# Designing an antibody Fv against a gammaproteobacterial thioredoxin family protein

Target sequence: MSACNTGIDPALPVLEVRLVGRGEDAMRMEKRLSCAGRALGVNIKIDWKMERQDAPRVYVDDKLVIDRLLETTEIERMLKPWLGAARMSKSG

Starting Fv, numbered sequentially along each chain: VH: EVQLQESGPSLVKPSQTLSLTCSVTGDSITSGLWNWIRKFPGNKLEYMGYINSSGRTRYNPSLESRISITRDTSKNQYYLQLNSVTTEDTATYFCARTLGNKPFDYWGQGTTLTVSS VL: QAVVTQESALTTSPGETVTLTCRSSTGAVDDANGANWVQEKPDHLFTGLIGGTSNRVPGVPARFSGSLIGDKAALTITGAQTEDEAIYFCALLYESLEVFGGGTKLTVL

Folding the sequences together gives this model.
Amino acid sequence: MSACNTGIDPALPVLEVRLVGRGEDAMRMEKRLSCAGRALGVNIKIDWKMERQDAPRVYVDDKLVIDRLLETTEIERMLKPWLGAARMSKSG
Amino acid sequence: EVQLQESGPSLVKPSQTLSLTCSVTGDSITSGLWNWIRKFPGNKLEYMGYINSSGRTRYNPSLESRISITRDTSKNQYYLQLNSVTTEDTATYFCARTLGNKPFDYWGQGTTLTVSS
Amino acid sequence: QAVVTQESALTTSPGETVTLTCRSSTGAVDDANGANWVQEKPDHLFTGLIGGTSNRVPGVPARFSGSLIGDKAALTITGAQTEDEAIYFCALLYESLEVFGGGTKLTVL
């Protein structure tokens, strides 16, 4: 597997995503999303809705961005246009 | 069915603030992504920004110093405020919905604003 | 800044297939740019046609299809009809925001 450490870096902005799906593909997507964040220079915050889907779906700000299981490098490519939606973490 | 309707003044003087309302029926503004778009004379469209289902906003960088998009979920309305207008802001302003991968699927009919001294 | 370019005008005839294109100044258009297509008819009547490059909005006639052709996004109307006479805009995603092209005026004669 990728040698991806998914620890939060408080110096990086947060890109919030919603993951919809369950089962093995959704679990793989969740891990791959976290790894893609490191390559993109953001922390990925995942709001995971474990609902049955034919494929995992990823939304940014309610827009559907990814509609199938992808490898980490393809996730990076699909999320790159969305880096402008990332924000510095706020403690509320 | 989902309907969007823009309302606001048709004439504003330079340096004033433009304030527009989008009234939404047939859907909740806490569902989906809600856009402001304007069309200039000469058929050029400019995407101005959005407010999403949770109230997060993103603005076109060219407008970021002057624009604010807000909402009132109890009235099912969202708003555009554009400060310090000039004649270059003369346009027809539209609100529009994005739902998932269905961008701009419903539009209002537009409201024309003239900025004139 | 990203500039999105479309043909300014195209003319076709009923029954013909016509393709409108959408080009990016920043490079090849791919599915990450999520090309969107909207139609404007007289009196500011806007309708969404295609999202995410190829996904037809429900209710849009099947003669409308979206794709990537070469380095561009494309809207193809297979068997154009007189009511398809309109202005067509594309939008591409940059930094979480849409950038519209200049629009293509389609004439059906």
């Amino acid at each position: 597997m990728s040698a991806c450490n998914t620890g939060i870096d408080p110096a990086l902005p947060v890109l919030e995503v919603r993951l919809v799906g369950r089962g093995e593909d959704a679990m793989r997507m969740e891990k791959r999303l976290s790894c893609a964040g490191r390559a993109l220079g953001v922390n990925i915050k995942i709001d995971w809705k474990m609902e049955r889907q034919d494929a995992p779906r990823v939304y940014v700000d309610d827009k559907l961005v990814i509609d199938r299981l992808l490898e980490t490098t393809e996730i990076e490519r699909m999320l790159k246009p969305w880096l402008g939606a990332a924000r510095m973490s706020k403690s509320g | 069915e989902v309907q969007l309707q823009e309302s606001g003044p048709s004439l504003v003087k330079p340096s004033q603030t433009l304030s527009l309302t989008c009234s939404v029926t047939g859907d909740s503004i806490t569902s989906g992504l809600w856009n402001w778009i304007r069309k200039f004379p000469g058929n050029k469209l400019e995407y101005m920004g959005y407010i999403n289902s949770s109230g997060r906003t993103r603005y076109n960088p060219s407008l970021e110093s002057r624009i604010s998009i807000t909402r009132d979920t109890s009235k099912n309305q969202y708003y555009l405020q554009l400060n310090s207008v000039t004649t270059e802001d003369t346009a027809t302003y539209f609100c529009a919905r994005t739902l998932g991968n269905k961008p701009f699927d419903y539009w209002g009919q537009g409201t024309t604003l003239t900025v004139s001294s | 800044q990203a500039v999105v370019t479309q043909e300014s005008a195209l003319t076709t005839s009923p029954g013909e297939t016509v393709t409108l294109t959408c080009r990016s100044s920043t490079g090849a258009v791919d599915d990450a740019n999520g090309a969107n297509w909207v139609q404007e008819k007289p009196d500011h009547l806007f309708t969404g046609l295609i999202g995410g490059t190829s996904n037809r909005v429900p209710g849009v006639p099947a003669r409308f299809s979206g794709s990537l052709i070469g380095d561009k996004a494309a809207l193809t109307i297979t068997g154009a009809q007189t009511e398809d006479e309109a202005i067509y805009f594309c939008a591409l995603l940059y930094e979480s925001l849409e950038v519209f092209g200049g629009g293509t005026k389609l004439t059906v004669l």

All structures and binding effects described here are computed predictions, not measurements.

## The target's Asp62 to Leu64 stretch

Heavy Ser53 hydrogen-bonds to target Asp62 through both backbone and side chain. What is the verdict on Ser53 to Arg? Very unfavourable, with far weaker predicted binding. No reliable bound structure emerges. Arginine could complement aspartate's charge, but is probably too long for this close contact.

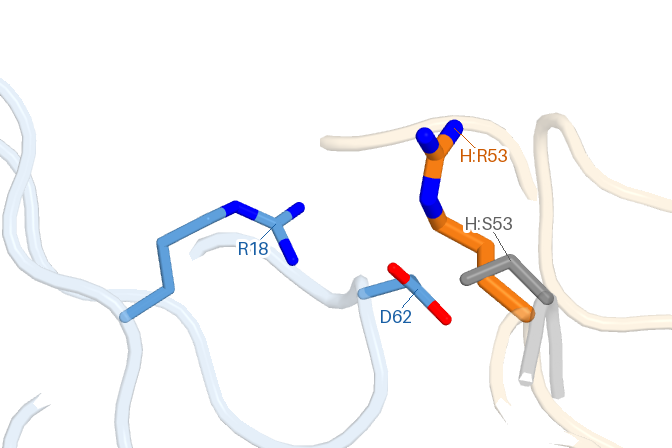
Heavy Ser53 to Arg on the baseline pose near target Arg18 and Asp62, with the old side chain gray, the new one orange and target residues blue. Here and below, any dashes link polar atoms that lie close in one sampled model; the discussion ignores those that don't recur across predictions.

Heavy Gly100, in CDR-H3, forms a backbone-to-backbone hydrogen bond with target Leu64. Does Gly100 to Asn bind better or worse than the baseline? Much worse, by prediction, and the binder's placement becomes uncertain. Such a close backbone approach may leave no room for a side chain.

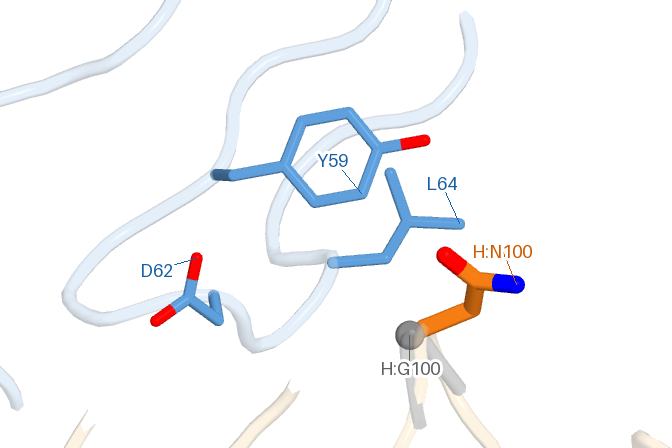
Heavy Gly100 to Asn on the baseline pose, near target Tyr59, Asp62 and Leu64.

Light Glu98, in CDR-L3, forms a salt bridge with target Lys63. Is the Glu98 to Tyr design worse than the baseline? Yes, it is predicted to be far worse, with no dependable docking. Tyrosine removes the charge and adds a bulky ring, and either change could be responsible.

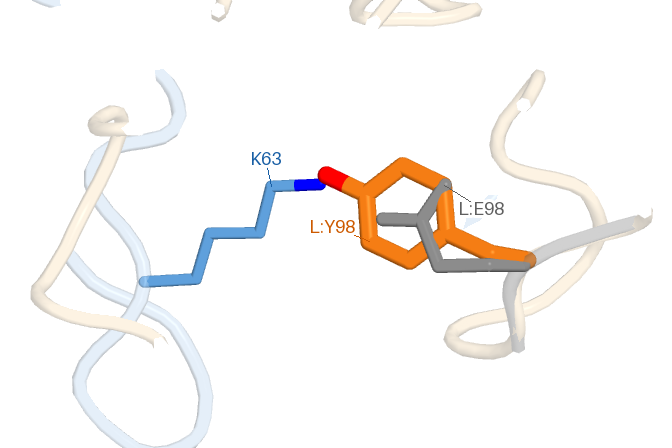
Light Glu98 to Tyr on the baseline pose, near target Lys63.

## The helical surface from Arg77 to Ala85

Light Ala32, in CDR-L1, nestles against target Arg77, Met78 and Pro81. How does Ala32 to Asp affect binding? Predicted strength falls sharply, and the complex cannot be modelled with confidence. Despite the nearby arginine, this snug, largely nonpolar spot probably suits a methyl group better than a larger, charged one.

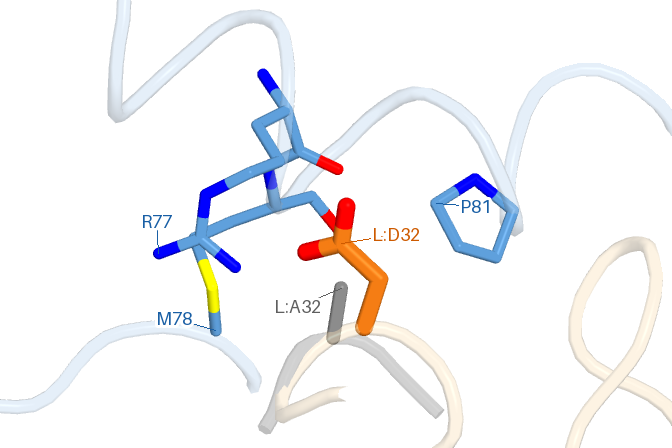
Light Ala32 to Asp on the baseline pose, near target Arg77, Met78 and Pro81.

Heavy Arg58, in CDR-H2, lies against target Gly84 and hydrogen-bonds to its backbone. What is the verdict on Arg58 to Val? Strongly unfavourable for predicted binding, with no trustworthy arrangement of the partners. Valine is short and has no side-chain donor, so it presumably cannot replace that bond.

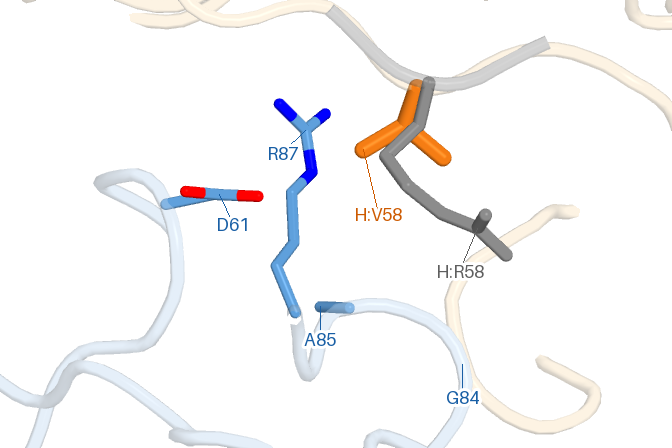
Heavy Arg58 to Val on the baseline pose, near target Asp61, Gly84, Ala85 and Arg87.

Does heavy Arg58 to Lys, which keeps a positive charge at the Gly84 contact, bind better or worse? Far worse in the prediction, again without a reliable complex. Charge alone seems insufficient: the site may need arginine's reach and flat, hydrogen-bonding guanidinium group.

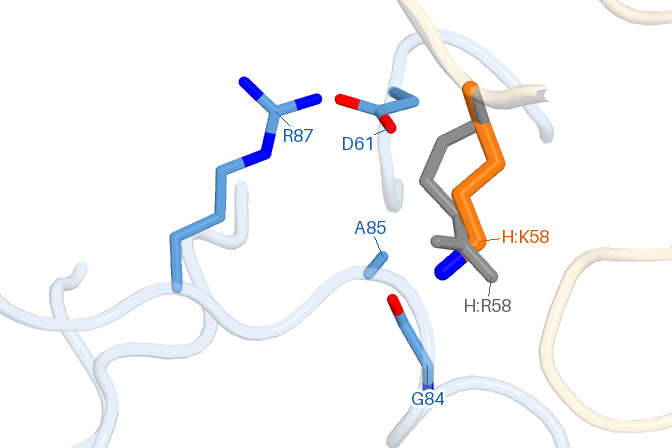
Heavy Arg58 to Lys on the baseline pose, near target Asp61, Gly84, Ala85 and Arg87.

Light Leu93, in CDR-L3, rests against target Pro81 and Trp82. Is the Leu93 to Val design worse than the baseline? No, it is predicted to bind better and becomes the new baseline. Valine touches the same two residues, so the contacts do not explain the gain. A shorter hydrophobic side chain may simply fit more comfortably.

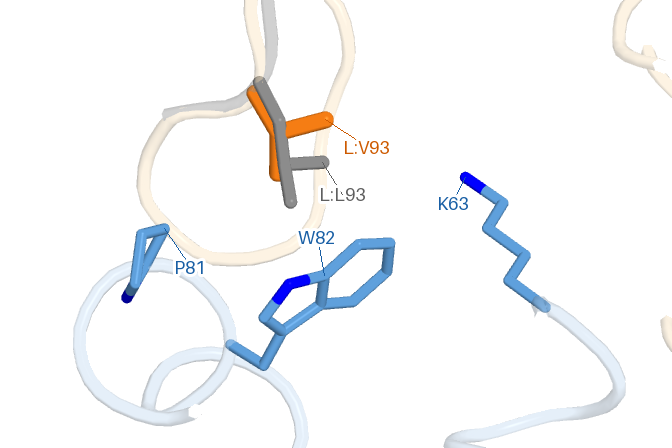
Light Leu93 to Val, near target Lys63, Pro81 and Trp82.

## Heavy loops around Asp61 to Leu64

With light Val93 in place, heavy Ser53 still hydrogen-bonds to target Asp62. What does Ser53 to Arg do in this setting? Predicted binding strength drops steeply. The binder adopts a different pose, in which Arg53 hydrogen-bonds to the backbones of target Arg38 and Ala39 and leans on Ala39, but sits near Arg38's like charge. The move again suggests that arginine does not fit the original site.

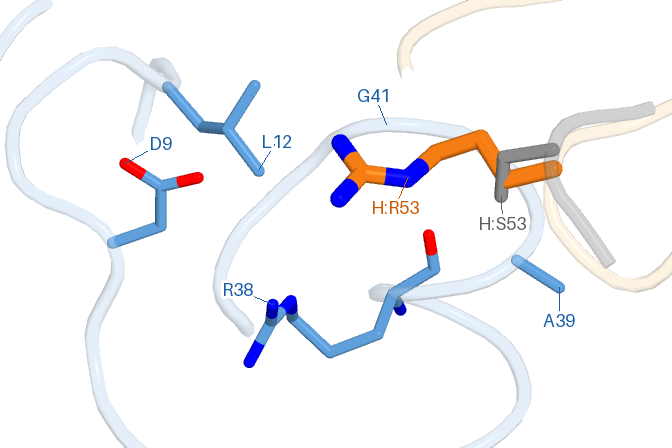
Heavy Ser53 to Arg with the two binders superimposed, near target Asp9, Leu12, Arg38, Ala39 and Gly41.

What is the verdict on heavy Gly100 to Val, at the backbone bond with target Leu64? Very unfavourable: modelled binding is far weaker and no clear pose is found. Polar and nonpolar replacements both fare badly, which suggests that the loop needs glycine's small size or backbone freedom.

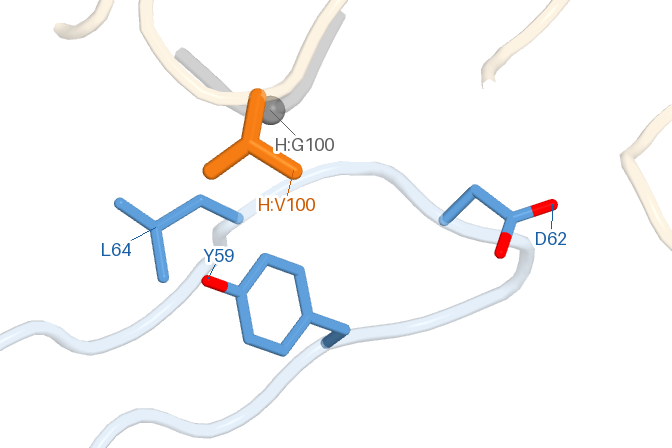
Heavy Gly100 to Val on the baseline pose, near target Tyr59, Asp62 and Leu64.

Heavy Leu33, in CDR-H1, touches target Asp61 and Lys63. Does Leu33 to Pro bind better or worse? Far better, by prediction, and this design becomes the baseline. Proline lies against Asp62 and Lys63, and its compact ring may stiffen the loop in a suitable shape. Light Glu98 loses its salt bridge with target Lys63, so that bridge appears dispensable here.

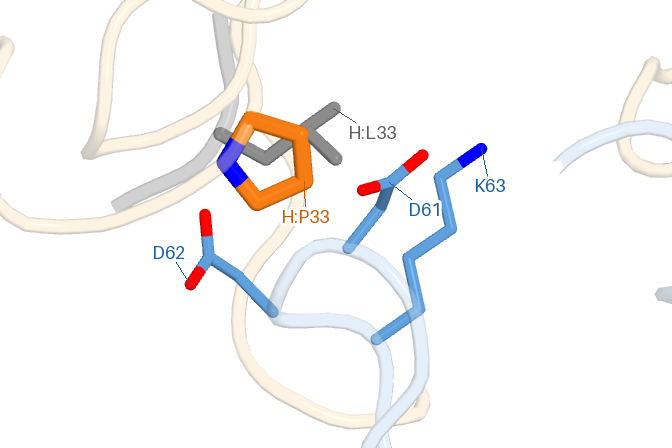
Heavy Leu33 to Pro, near target Asp61, Asp62 and Lys63.

Heavy Tyr50, in CDR-H2, hydrogen-bonds to target Asp61 and presses against both Asp61 and Lys63. Is the Tyr50 to Met design worse than the baseline? Yes, far worse in predicted binding. Methionine still touches Asp61 but loses the hydrogen bond and the Lys63 contact, while heavy Asn52 no longer rests against Asp61. Heavy Arg58 gains a salt bridge with target Asp61 and contact with Ala85, apparently too little to replace tyrosine's ring and hydroxyl.

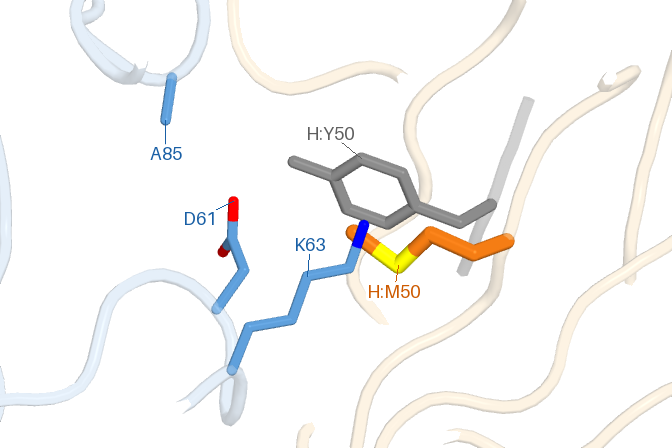
Heavy Tyr50 to Met, near target Asp61, Lys63 and Ala85.

## Light loops around Pro81

Light Ala32 still sits against target Arg77, Met78 and Pro81. How does Ala32 to Tyr affect binding? Predicted strength decreases. Tyrosine touches only Met78, and neighbouring light Asp31 loses its salt bridge with target Arg77 and its contact with Met78. The ring probably pushes the loop away, consistent with a site that prefers a small side chain.

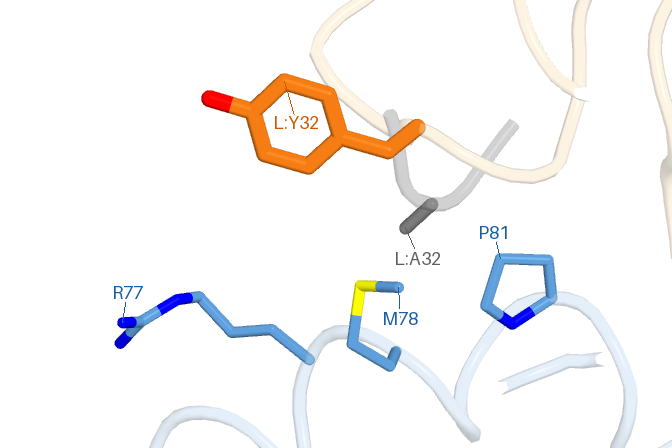
Light Ala32 to Tyr, near target Arg77, Met78 and Pro81.

Light Ser96, in CDR-L3, makes a backbone-to-backbone hydrogen bond with target Pro81 and fits against Trp82, Gly84 and Ala85. What is the verdict on Ser96 to Asp? Strongly unfavourable, with far weaker predicted binding and no convincing complex. A carboxylate is probably repelled by the backbone carbonyl oxygens at this end of the helix.

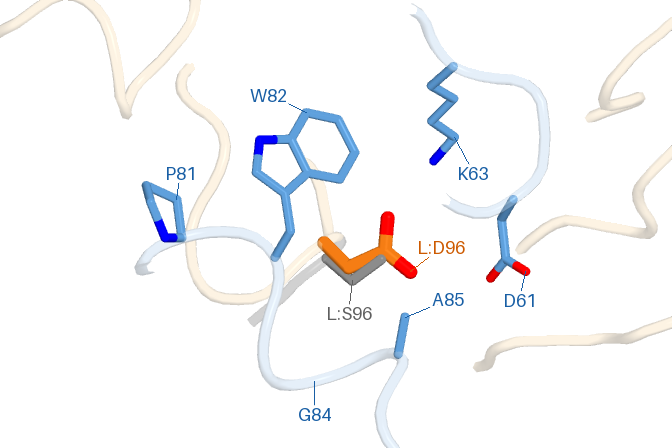
Light Ser96 to Asp on the baseline pose, near target Pro81, Trp82, Gly84 and Ala85.

Light Tyr94, in the same loop, only grazes target Pro81. Does Tyr94 to Asn bind better or worse? Neither: predicted binding is about the same, and the baseline keeps tyrosine. Asparagine also just brushes Pro81, and light Ala32 loses its contact with target Arg77. The ring seems to contribute little.

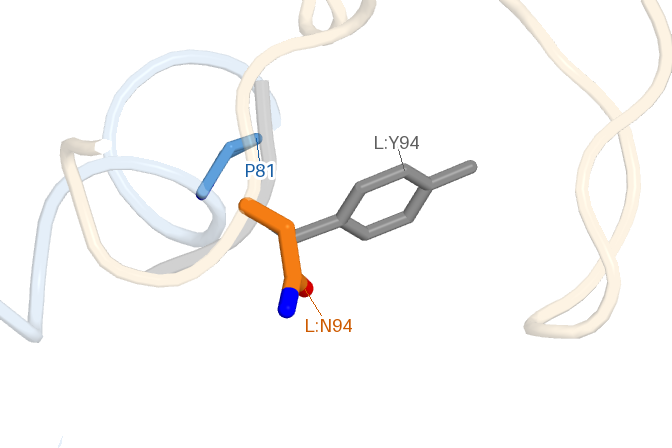
Light Tyr94 to Asn, near target Pro81.

## CDR-H2 and CDR-H1 at the acidic loop

Heavy Tyr50 hydrogen-bonds to target Asp61 and also touches Lys63. Is the Tyr50 to Arg design worse than the baseline? Yes, it is predicted to be worse. Arginine touches both residues and forms a salt bridge with Asp61, but brings a positive charge close to Lys63, and heavy Arg56 loses its own bridge to Asp61.

Other contacts appear: heavy Thr98 touches target Lys63, light Glu98 regains its bridge to that lysine, and light Ser96 hydrogen-bonds to the backbone of target Ala85. Even so, a neutral ring with a hydroxyl seems better suited to lying between opposite charges.

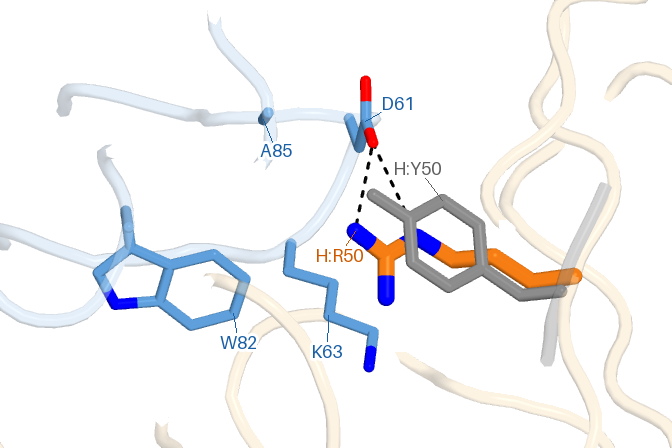
Heavy Tyr50 to Arg, near target Asp61, Lys63, Trp82 and Ala85.

Heavy Gly32, in CDR-H1, makes only marginal contact with target Asp62. How does Gly32 to Val affect binding? Predicted strength increases, and the mutation is kept. Valine has no consistent target contact, so the benefit is probably indirect, perhaps from restraining the loop. Elsewhere, light Ser96 gains hydrogen bonds to the backbones of target Trp82 and Ala85, while light Ala32 loses contact with Arg77.

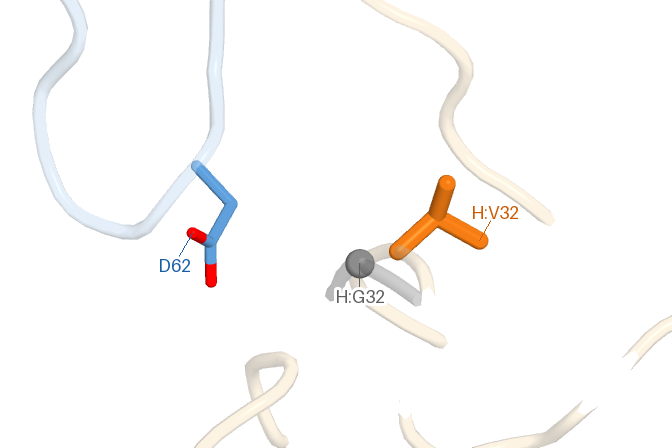
Heavy Gly32 to Val, near target Asp62.

## The whole interface

The best design combines light Leu93 to Val, heavy Leu33 to Pro and heavy Gly32 to Val. Its interface is modelled with confidence, and it is predicted to bind far better than the starting Fv.

Final sequence: VH: EVQLQESGPSLVKPSQTLSLTCSVTGDSITSVPWNWIRKFPGNKLEYMGYINSSGRTRYNPSLESRISITRDTSKNQYYLQLNSVTTEDTATYFCARTLGNKPFDYWGQGTTLTVSS VL: QAVVTQESALTTSPGETVTLTCRSSTGAVDDANGANWVQEKPDHLFTGLIGGTSNRVPGVPARFSGSLIGDKAALTITGAQTEDEAIYFCALVYESLEVFGGGTKLTVL

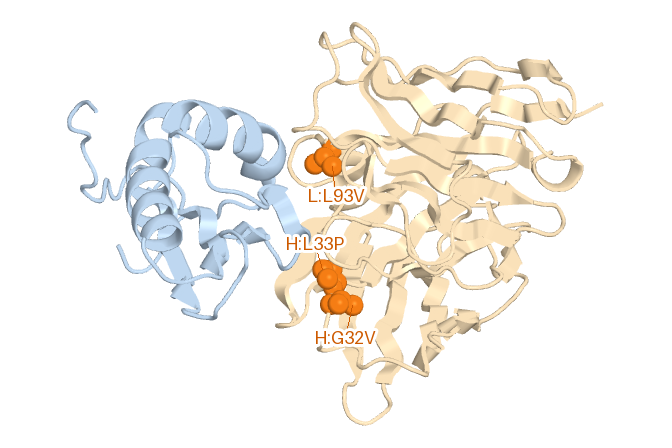
The final complex, with the target pale blue, the binder pale orange and the mutated side chains as orange spheres.

Along target Asp61 to Leu64, the predictions favor close-fitting hydrogen-bond partners: heavy Tyr50 at Asp61, small heavy Ser53 at Asp62, and heavy Gly100 against the Leu64 backbone. Heavy Asn52 and Arg56 also engage Asp61, though neither was varied. In CDR-H1, proline is favored at heavy position 33, with valine beside it at 32.

On the target's helical surface, they favor compact side chains: light Ala32 against Met78 and Pro81, light Val93 against Pro81 and Trp82, and light Ser96 donating hydrogen bonds to the backbone. Heavy Arg58 is preferred at target Gly84, even over lysine. Light Asp30 and Asp31, also unvaried, pair with target Arg77, and Asp31 reaches Arg68 too.

The predictions argue against bulk or charge at light 32, an acid at light 96, tyrosine at light 98, arginine at heavy 53, and replacing heavy Tyr50 or Gly100. A nearby opposite charge on the target is not enough to justify a charged side chain where the fit is tight.